The target is a regulatory protein, or possibly one domain of it. Its site consists of helices and adjoining loops, and the binder is an antibody Fv with a heavy and a light chain.

Target sequence: MELKVKEVIKAKGFTMQQVADMLGITRDTLTRNINGNPTIETLEKIAKALGTSVSDLLDEEKPELEDKNTITCPVCHTKFKMER

Starting binder: VH: EVQLVESGGGLVQPGGSLRLSCAASGFTFSDSTMHWVRQAPGKGLEWVAYIMIQYSVPYYADSVKGRFTISADTSKNTAYLQMNSLRAEDTAVYYCARDPLYSSYRNNALDYWGQGTLVTVSS VL: DIQMTQSPSSLSASVGDRVTITCRASQSTDNGVAWYQQKPGKAPKLLIYSDSRLQSGVPSRFSGSRSGTDFTLTISSLQPEDFATYYCQQMDDDARVTFGQGTKVEIK

Here is the predicted structure of the unmutated complex.
């Protein structure tokens, strides 16, 4: 299980400095947490500040919202864009 | 409809104080970052300050740090800029502008602007 | 401390011309660039955010792109209402905002 906290921060349009300030810590402390072995409690604080879930900080395939007009075929795993 | 209405500008002597207000409507105020951006006569845009309202986290340009204070009152949907120790170079039209938070991303861009309020610092 | 240097500082163009305005950031950053249009006596209006995303209600003749620290606003076919001053804007790694100095687009 890999951390992608910095990628999620960037995808949400925040800087590392902004997130550190929301958490009441230094940017260096945030960097150490992200690059090290943060506790689940630390990840929960970061997720709350970002308005997201801890699973989004751990899941490489969902750093962004999916297009609402796409569906996935359960058999062939092909994504479709529905035309409206 | 998103609206931002600045008020509180006027003529003030050097060393004086002034408080600007930005009354907001048409959106969830606490989910926004509110900015003050100024423009001296005939000059370009200069960012002054912003506040991440939900977190009460402010940021300032170096030119105003220690003299200006940005704040927000969520009960009134209003942002404020308290300007102290005013100098002639603070003369400008002051705009408030919104940087909204979206559920999927934030763009660090000012999508709605007020019409501005003029501050003149002169003897 | 990021500086945003726009070029040119002014240009003259005719209706129908393709216009290109460049901003160069003094430092590499992952933050997106926004572009604004301002007409005399009016507040700025957002055109482009996140380098290349078109703001709602903005004509598709406006486009933006990034190449490294160079950011470009393009107007594919200049219209009479496009004569204005254009600004780029970015946030630096210290969460401070910087505007470019502006580019005035004038009628030829």

Every structure and outcome here is computed, and none comes from a measurement. Numbering is sequential along each chain, not by an antibody scheme.

At the start, the heavy chain faces target Phe14, Gln18, Asp21 and Met22, while the light chain reaches target Lys10, Thr15 and Arg27. Each mutant is made from, and compared with, the best design so far, called the parent.

## Light D92T

Does light D92T help, hurt or make no difference? It is predicted to be neutral. In CDR-L3, aspartate and threonine alike only graze target Thr15, so there seems little to gain or lose, although the pose shifts. The parent stays.

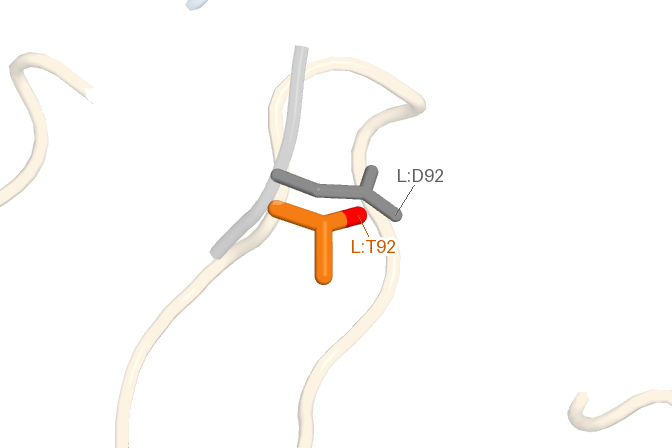
Light D92T, with no target residue near enough to draw; close-ups show old side chains in gray, new ones in orange and target residues in blue. In every panel, a dashed line is a polar contact in that particular model; the text follows the consensus of the predictions, so the two can differ.

## Heavy Y59G, S104N and R106P

What do heavy Y59G, S104N and R106P do to binding? They are predicted to weaken it. Glycine gives up heavy Tyr59's packing against target Gln18 and its hydrogen bond to target Asp21. In CDR-H3, Asn104 remains peripheral, while Pro106 rests against the target but loses arginine's hydrogen bonds to the backbone of target Lys12 and Gly13. Either loss could contribute, and the edits are dropped.

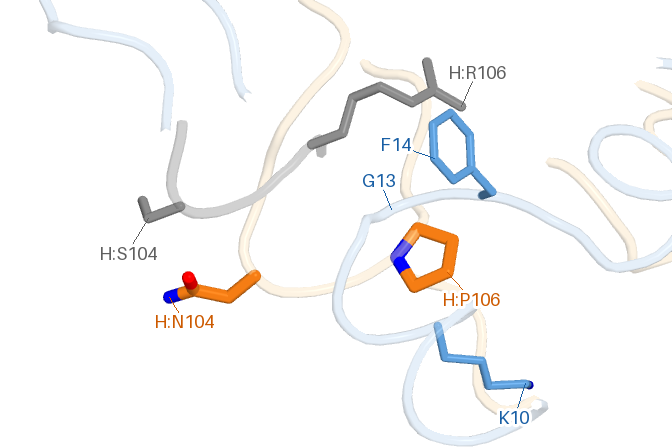
Heavy R106P and S104N near target Lys10, Gly13 and Phe14, with the parent laid onto the new pose.

## Heavy R106K

Is heavy R106K worth making? Not for binding, as no change is expected. Lysine gives up arginine's contacts with target Lys12, Gly13 and Phe14. The pose shifts, however, and heavy Tyr102 reaches target Ala49, Leu50 and Gly51, which may compensate. The parent keeps its arginine.

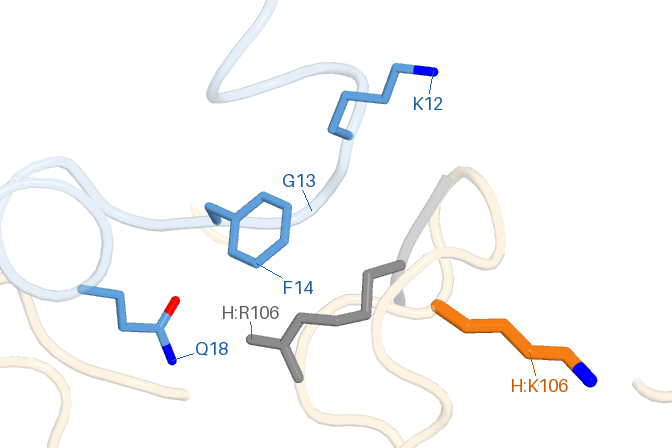
Heavy R106K with target Lys12, Gly13, Phe14 and Gln18.

## Light N31F

Does light N31F raise, lower or preserve binding? It raises predicted binding. Asn31 in CDR-L1 only brushes target Thr15, whereas phenylalanine lies across target Lys10, Gly13, Phe14 and Thr15. Glycine leaves the target's backbone accessible, which probably suits a flat ring. As the pose adjusts, heavy Ser104 and Tyr105 also gain contacts. This mutant becomes the parent.

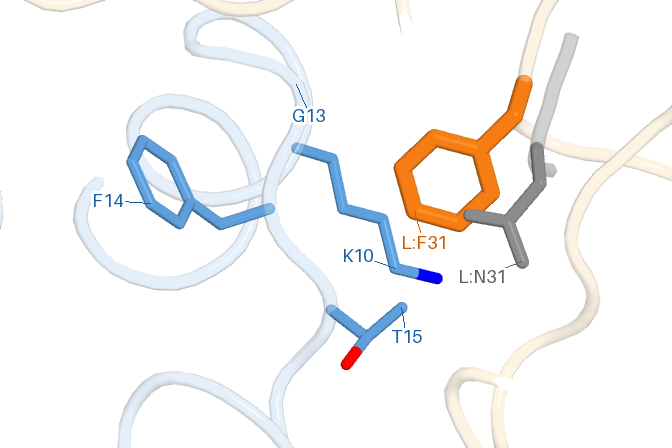
Light N31F with target Lys10, Gly13, Phe14 and Thr15.

## Heavy S104D, R106D and N108H

Are heavy S104D, R106D and N108H helpful, harmful or neutral? Together they are predicted to hurt. In the parent, heavy Ser104 touches target Gly51, and heavy Arg106 engages target Lys12, Phe14 and Gln18. Neither aspartate holds a lasting contact. Heavy His108 keeps the hydrogen bond to target Gly13's backbone and adds packing, apparently too little to offset losses in the shifted pose. The parent stands.

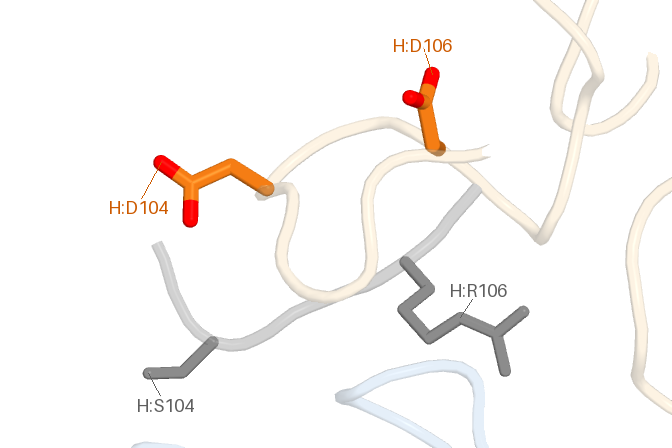
Heavy S104D and R106D, with the parent laid onto the new pose and no target residue close enough to draw.

## Heavy Y55F and N107S, light M91L

How do heavy Y55F, heavy N107S and light M91L affect binding? Modelled binding becomes stronger. Without the hydroxyl, the ring at heavy 55 in CDR-H2 packs against target Ala49 as well as Met22, plausibly a better match for that nonpolar patch. Heavy 107 has no stable contact before or after, and light Leu91 keeps target Thr15 but releases Gln18. No edit can take sole credit, and all three carry forward.

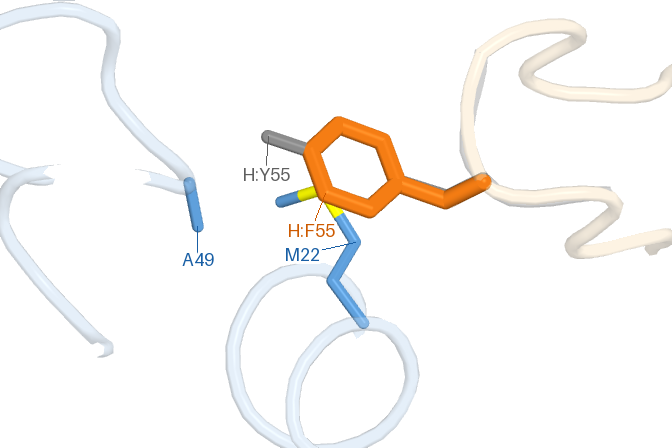
Heavy Y55F beside target Met22 and Ala49, with the parent laid onto the new pose.

## Heavy Y50H and S104D, light L91R

Are heavy Y50H, heavy S104D and light L91R worth trying? Probably not, since binding is predicted to fall sharply. The shorter heavy His50 loses tyrosine's hydrogen bond to target Gln18. Light Arg91 trades packing on target Thr15 for hydrogen bonds to Gly13 and Gln18, and heavy Asp104 forms a salt bridge with target Lys12. These new bonds may not repay the cost of pulling charges out of water. The edits are discarded.

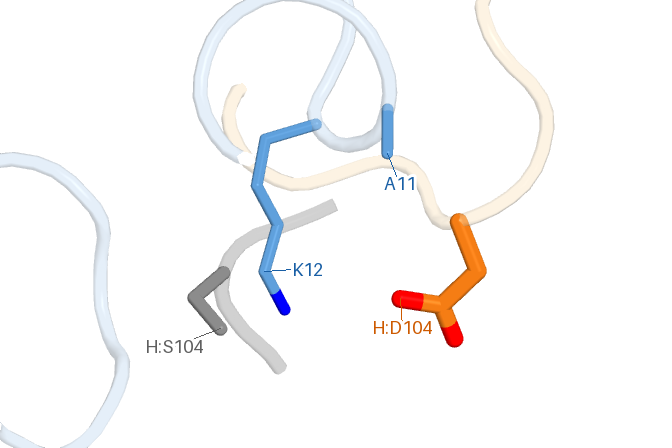
Heavy S104D near target Ala11 and Lys12, with the parent laid onto the new pose.

## Heavy Y59W, light D51N and D92N

Does binding rise, fall or hold with heavy Y59W, light D51N and light D92N? It falls in the prediction. Heavy Trp59 still hydrogen-bonds to target Asp21, but its packing moves from target Gln18 and Asp21 to Gln17. The edited light positions hardly meet the target in either form, yet CDR-L3 loses its bonds to target Arg27. The bulkier ring may be what shifts the pose. The parent stays.

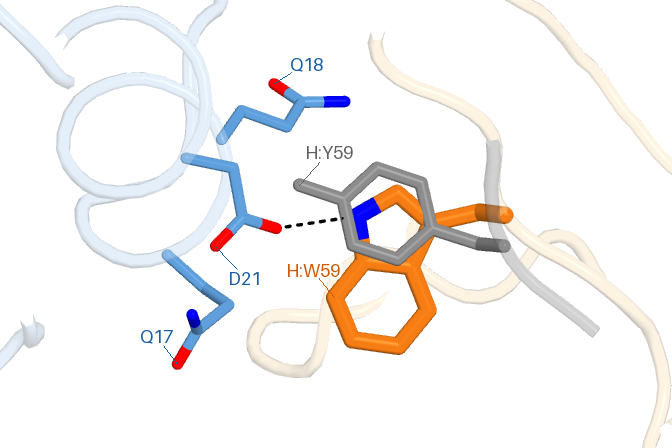
Heavy Y59W with target Gln17, Gln18 and Asp21.

## Light D94N

Would you rate light D94N as helpful, harmful or neutral? The prediction is neutral. Asparagine gives up the CDR-L3 salt bridge to target Arg27, suggesting that this pairing adds little, as is common for charges that water can reach. The edit is not kept.

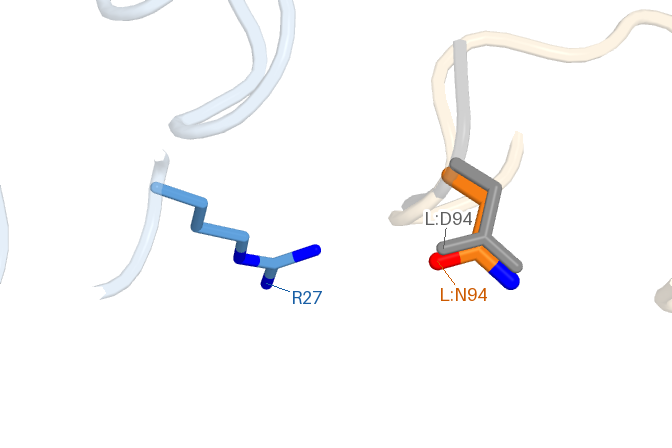
Light D94N with target Arg27.

## Light R53T

What consequence does light R53T have for binding? None is predicted. Arg53 in CDR-L2 only skims target Asn69, outside the main site, and threonine makes no lasting contact. Some heavy-chain contacts slip as the pose moves, at no evident cost. The parent is unchanged.

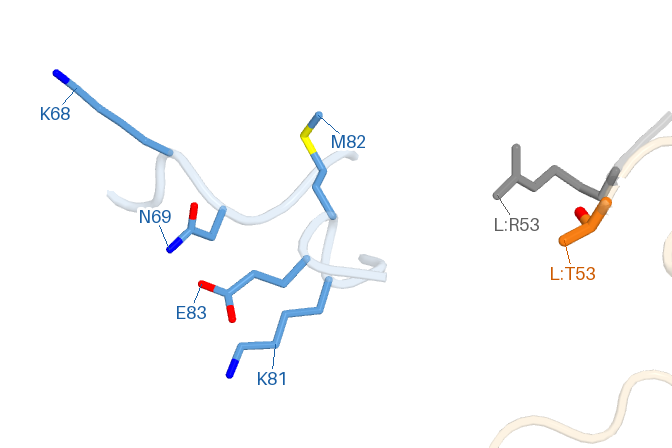
Light R53T with target Lys68, Asn69, Lys81, Met82 and Glu83.

## Heavy M52T

Is heavy M52T worth it? Probably not, as a large drop in binding is predicted. Met52 in CDR-H2 nestles against target Phe14, Gln18 and Met22, while the short, branched threonine scarcely reaches Met22, and the pose shifts. This lone edit suggests that the patch needs a long, flexible, nonpolar side chain to fill it. Methionine stays.

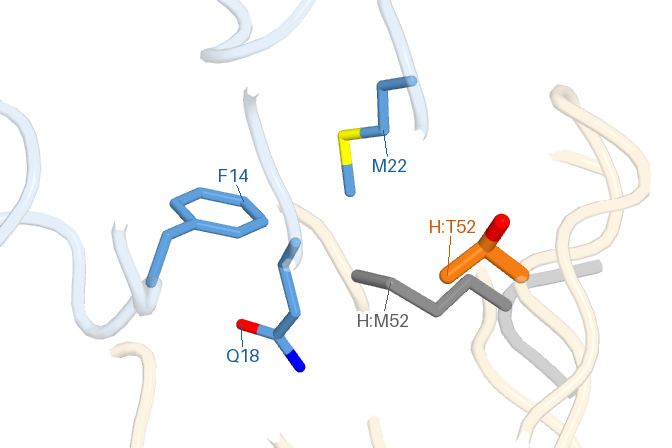
Heavy M52T with target Phe14, Gln18 and Met22.

## Light D93E

Does light D93E raise, lower or preserve binding? It preserves computed binding. The hydrogen bond from this residue's backbone to target Arg27 survives, and the longer side chain adds a salt bridge to target Lys10. Meanwhile, heavy Ser104 leaves target Gly51. With no net gain, the parent stands.

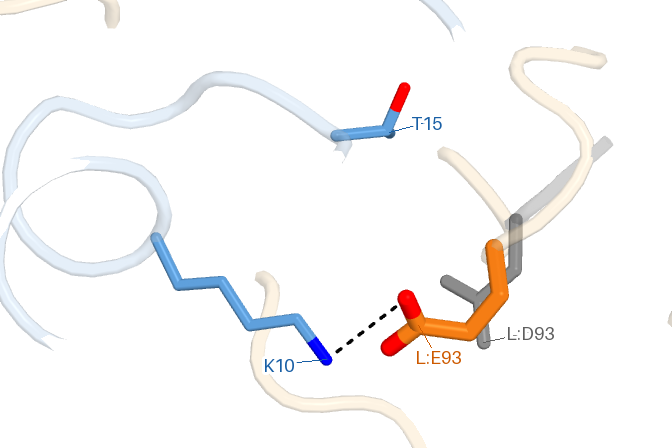
Light D93E with target Lys10 and Thr15.

## Heavy Y59R, light D93N and D94A

Do heavy Y59R, light D93N and light D94A help, hurt or do neither? They are predicted to hurt badly. In the parent, heavy Tyr59 engages target Gln18 and Asp21, and both light aspartates engage target Arg27. The mutant cannot be placed reliably on the target, so there are no new contacts to explain the drop. It is set aside.

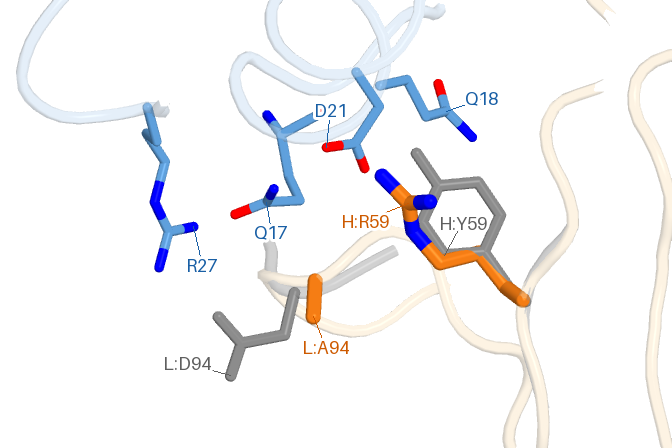
Heavy Y59R and light D94A laid onto the parent's pose, with target Gln17, Gln18, Asp21 and Arg27.

## Heavy Y102N and R106Y, light A95W

What happens to binding with heavy Y102N, heavy R106Y and light A95W? It is predicted to become much weaker. In the parent, light Ala95 sits against target Gln17 and Gln18, where tryptophan may not fit. Heavy Arg106 contacts the target loop around Gly13, while heavy Tyr102 has no settled partner. The mutant's pose is too uncertain to establish a cause, and the parent stays.

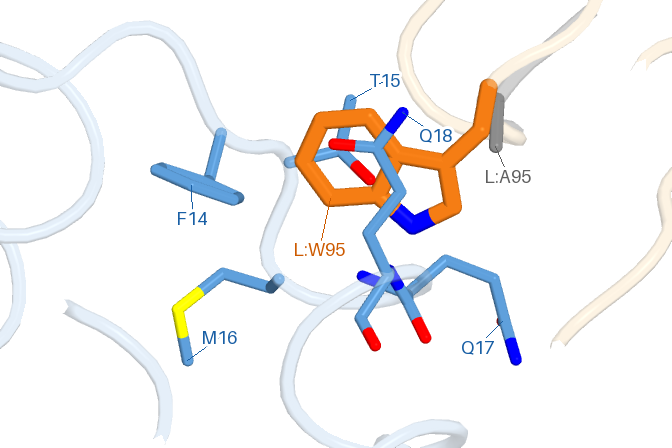
Light A95W laid onto the parent's pose, with target Phe14 through Gln18.

## Heavy T33I, I53V and R106G

Are heavy T33I, I53V and R106G worth making? Probably, yes, because a gain in binding is predicted. Heavy positions 33 and 53 hold no regular target contact before or after. Heavy Gly106 gives up arginine's hydrogen bonds to target Lys12 and Gln18, while heavy Tyr102 settles against target Phe14 and Ala49 in a shifted pose. Glycine may let CDR-H3 rearrange, but similar Tyr102 contacts appear in poorer mutants, so they cannot fully explain the gain. All three edits are kept.

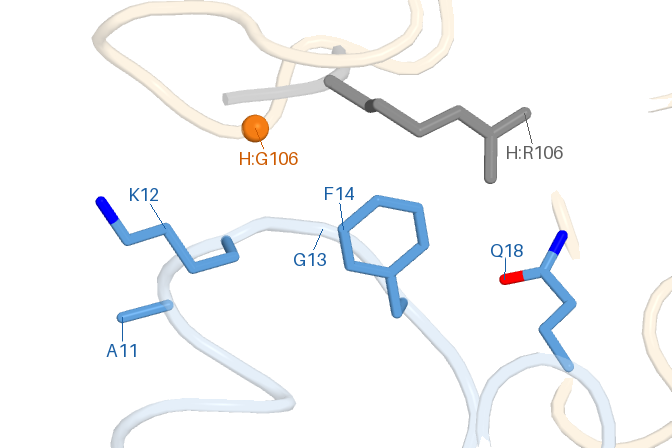
Heavy R106G with target Ala11, Lys12, Gly13, Phe14 and Gln18.

## What the target wants

The best design overall is: VH: EVQLVESGGGLVQPGGSLRLSCAASGFTFSDSIMHWVRQAPGKGLEWVAYIMVQFSVPYYADSVKGRFTISADTSKNTAYLQMNSLRAEDTAVYYCARDPLYSSYGSNALDYWGQGTLVTVSS VL: DIQMTQSPSSLSASVGDRVTITCRASQSTDFGVAWYQQKPGKAPKLLIYSDSRLQSGVPSRFSGSRSGTDFTLTISSLQPEDFATYYCQQLDDDARVTFGQGTKVEIK

It carries light N31F and M91L, with heavy T33I, I53V, Y55F, R106G and N107S. Its predicted binding is far better than the starting binder's, and its interface is modelled with confidence.

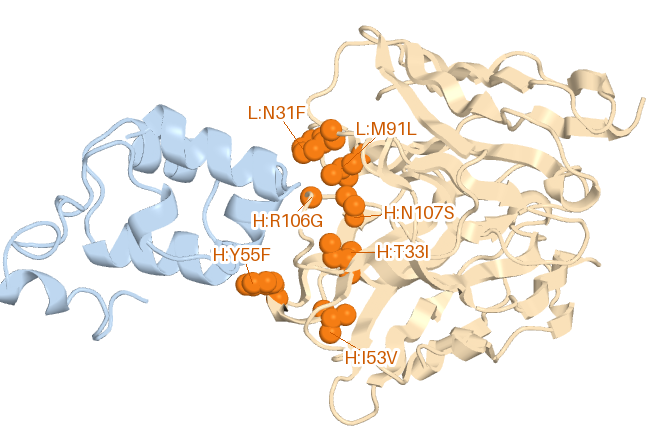
The final complex, with the target pale blue, the binder pale orange and side chains that differ from the start as orange spheres.

The predictions favor nonpolar cover over the target's Gly13 to Thr15 stretch and its Met22 and Ala49 patch. The clearest evidence supports an aromatic ring at light 31 and a long hydrophobic side chain at heavy 52. Heavy Phe55, Leu101 and Tyr102 and light Leu91 extend that cover, though their separate contributions are untested.

Around target Gln18 and Asp21, the favored design keeps hydrogen-bonding tyrosines at heavy 50 and 59 and a small alanine at light 95. It also pairs heavy Asn108 with target Gly13's backbone and light Asp30 with target Lys10. Adding or removing a salt bridge at light 93 or 94 makes little predicted difference.

Above all, the predictions argue against shortening heavy Met52 to threonine. Less certainly, because the edits come in groups, they disfavor replacing heavy Tyr50 or Tyr59, putting aspartate at heavy 104 or 106, and bringing charge to light 91 or bulk to light 95.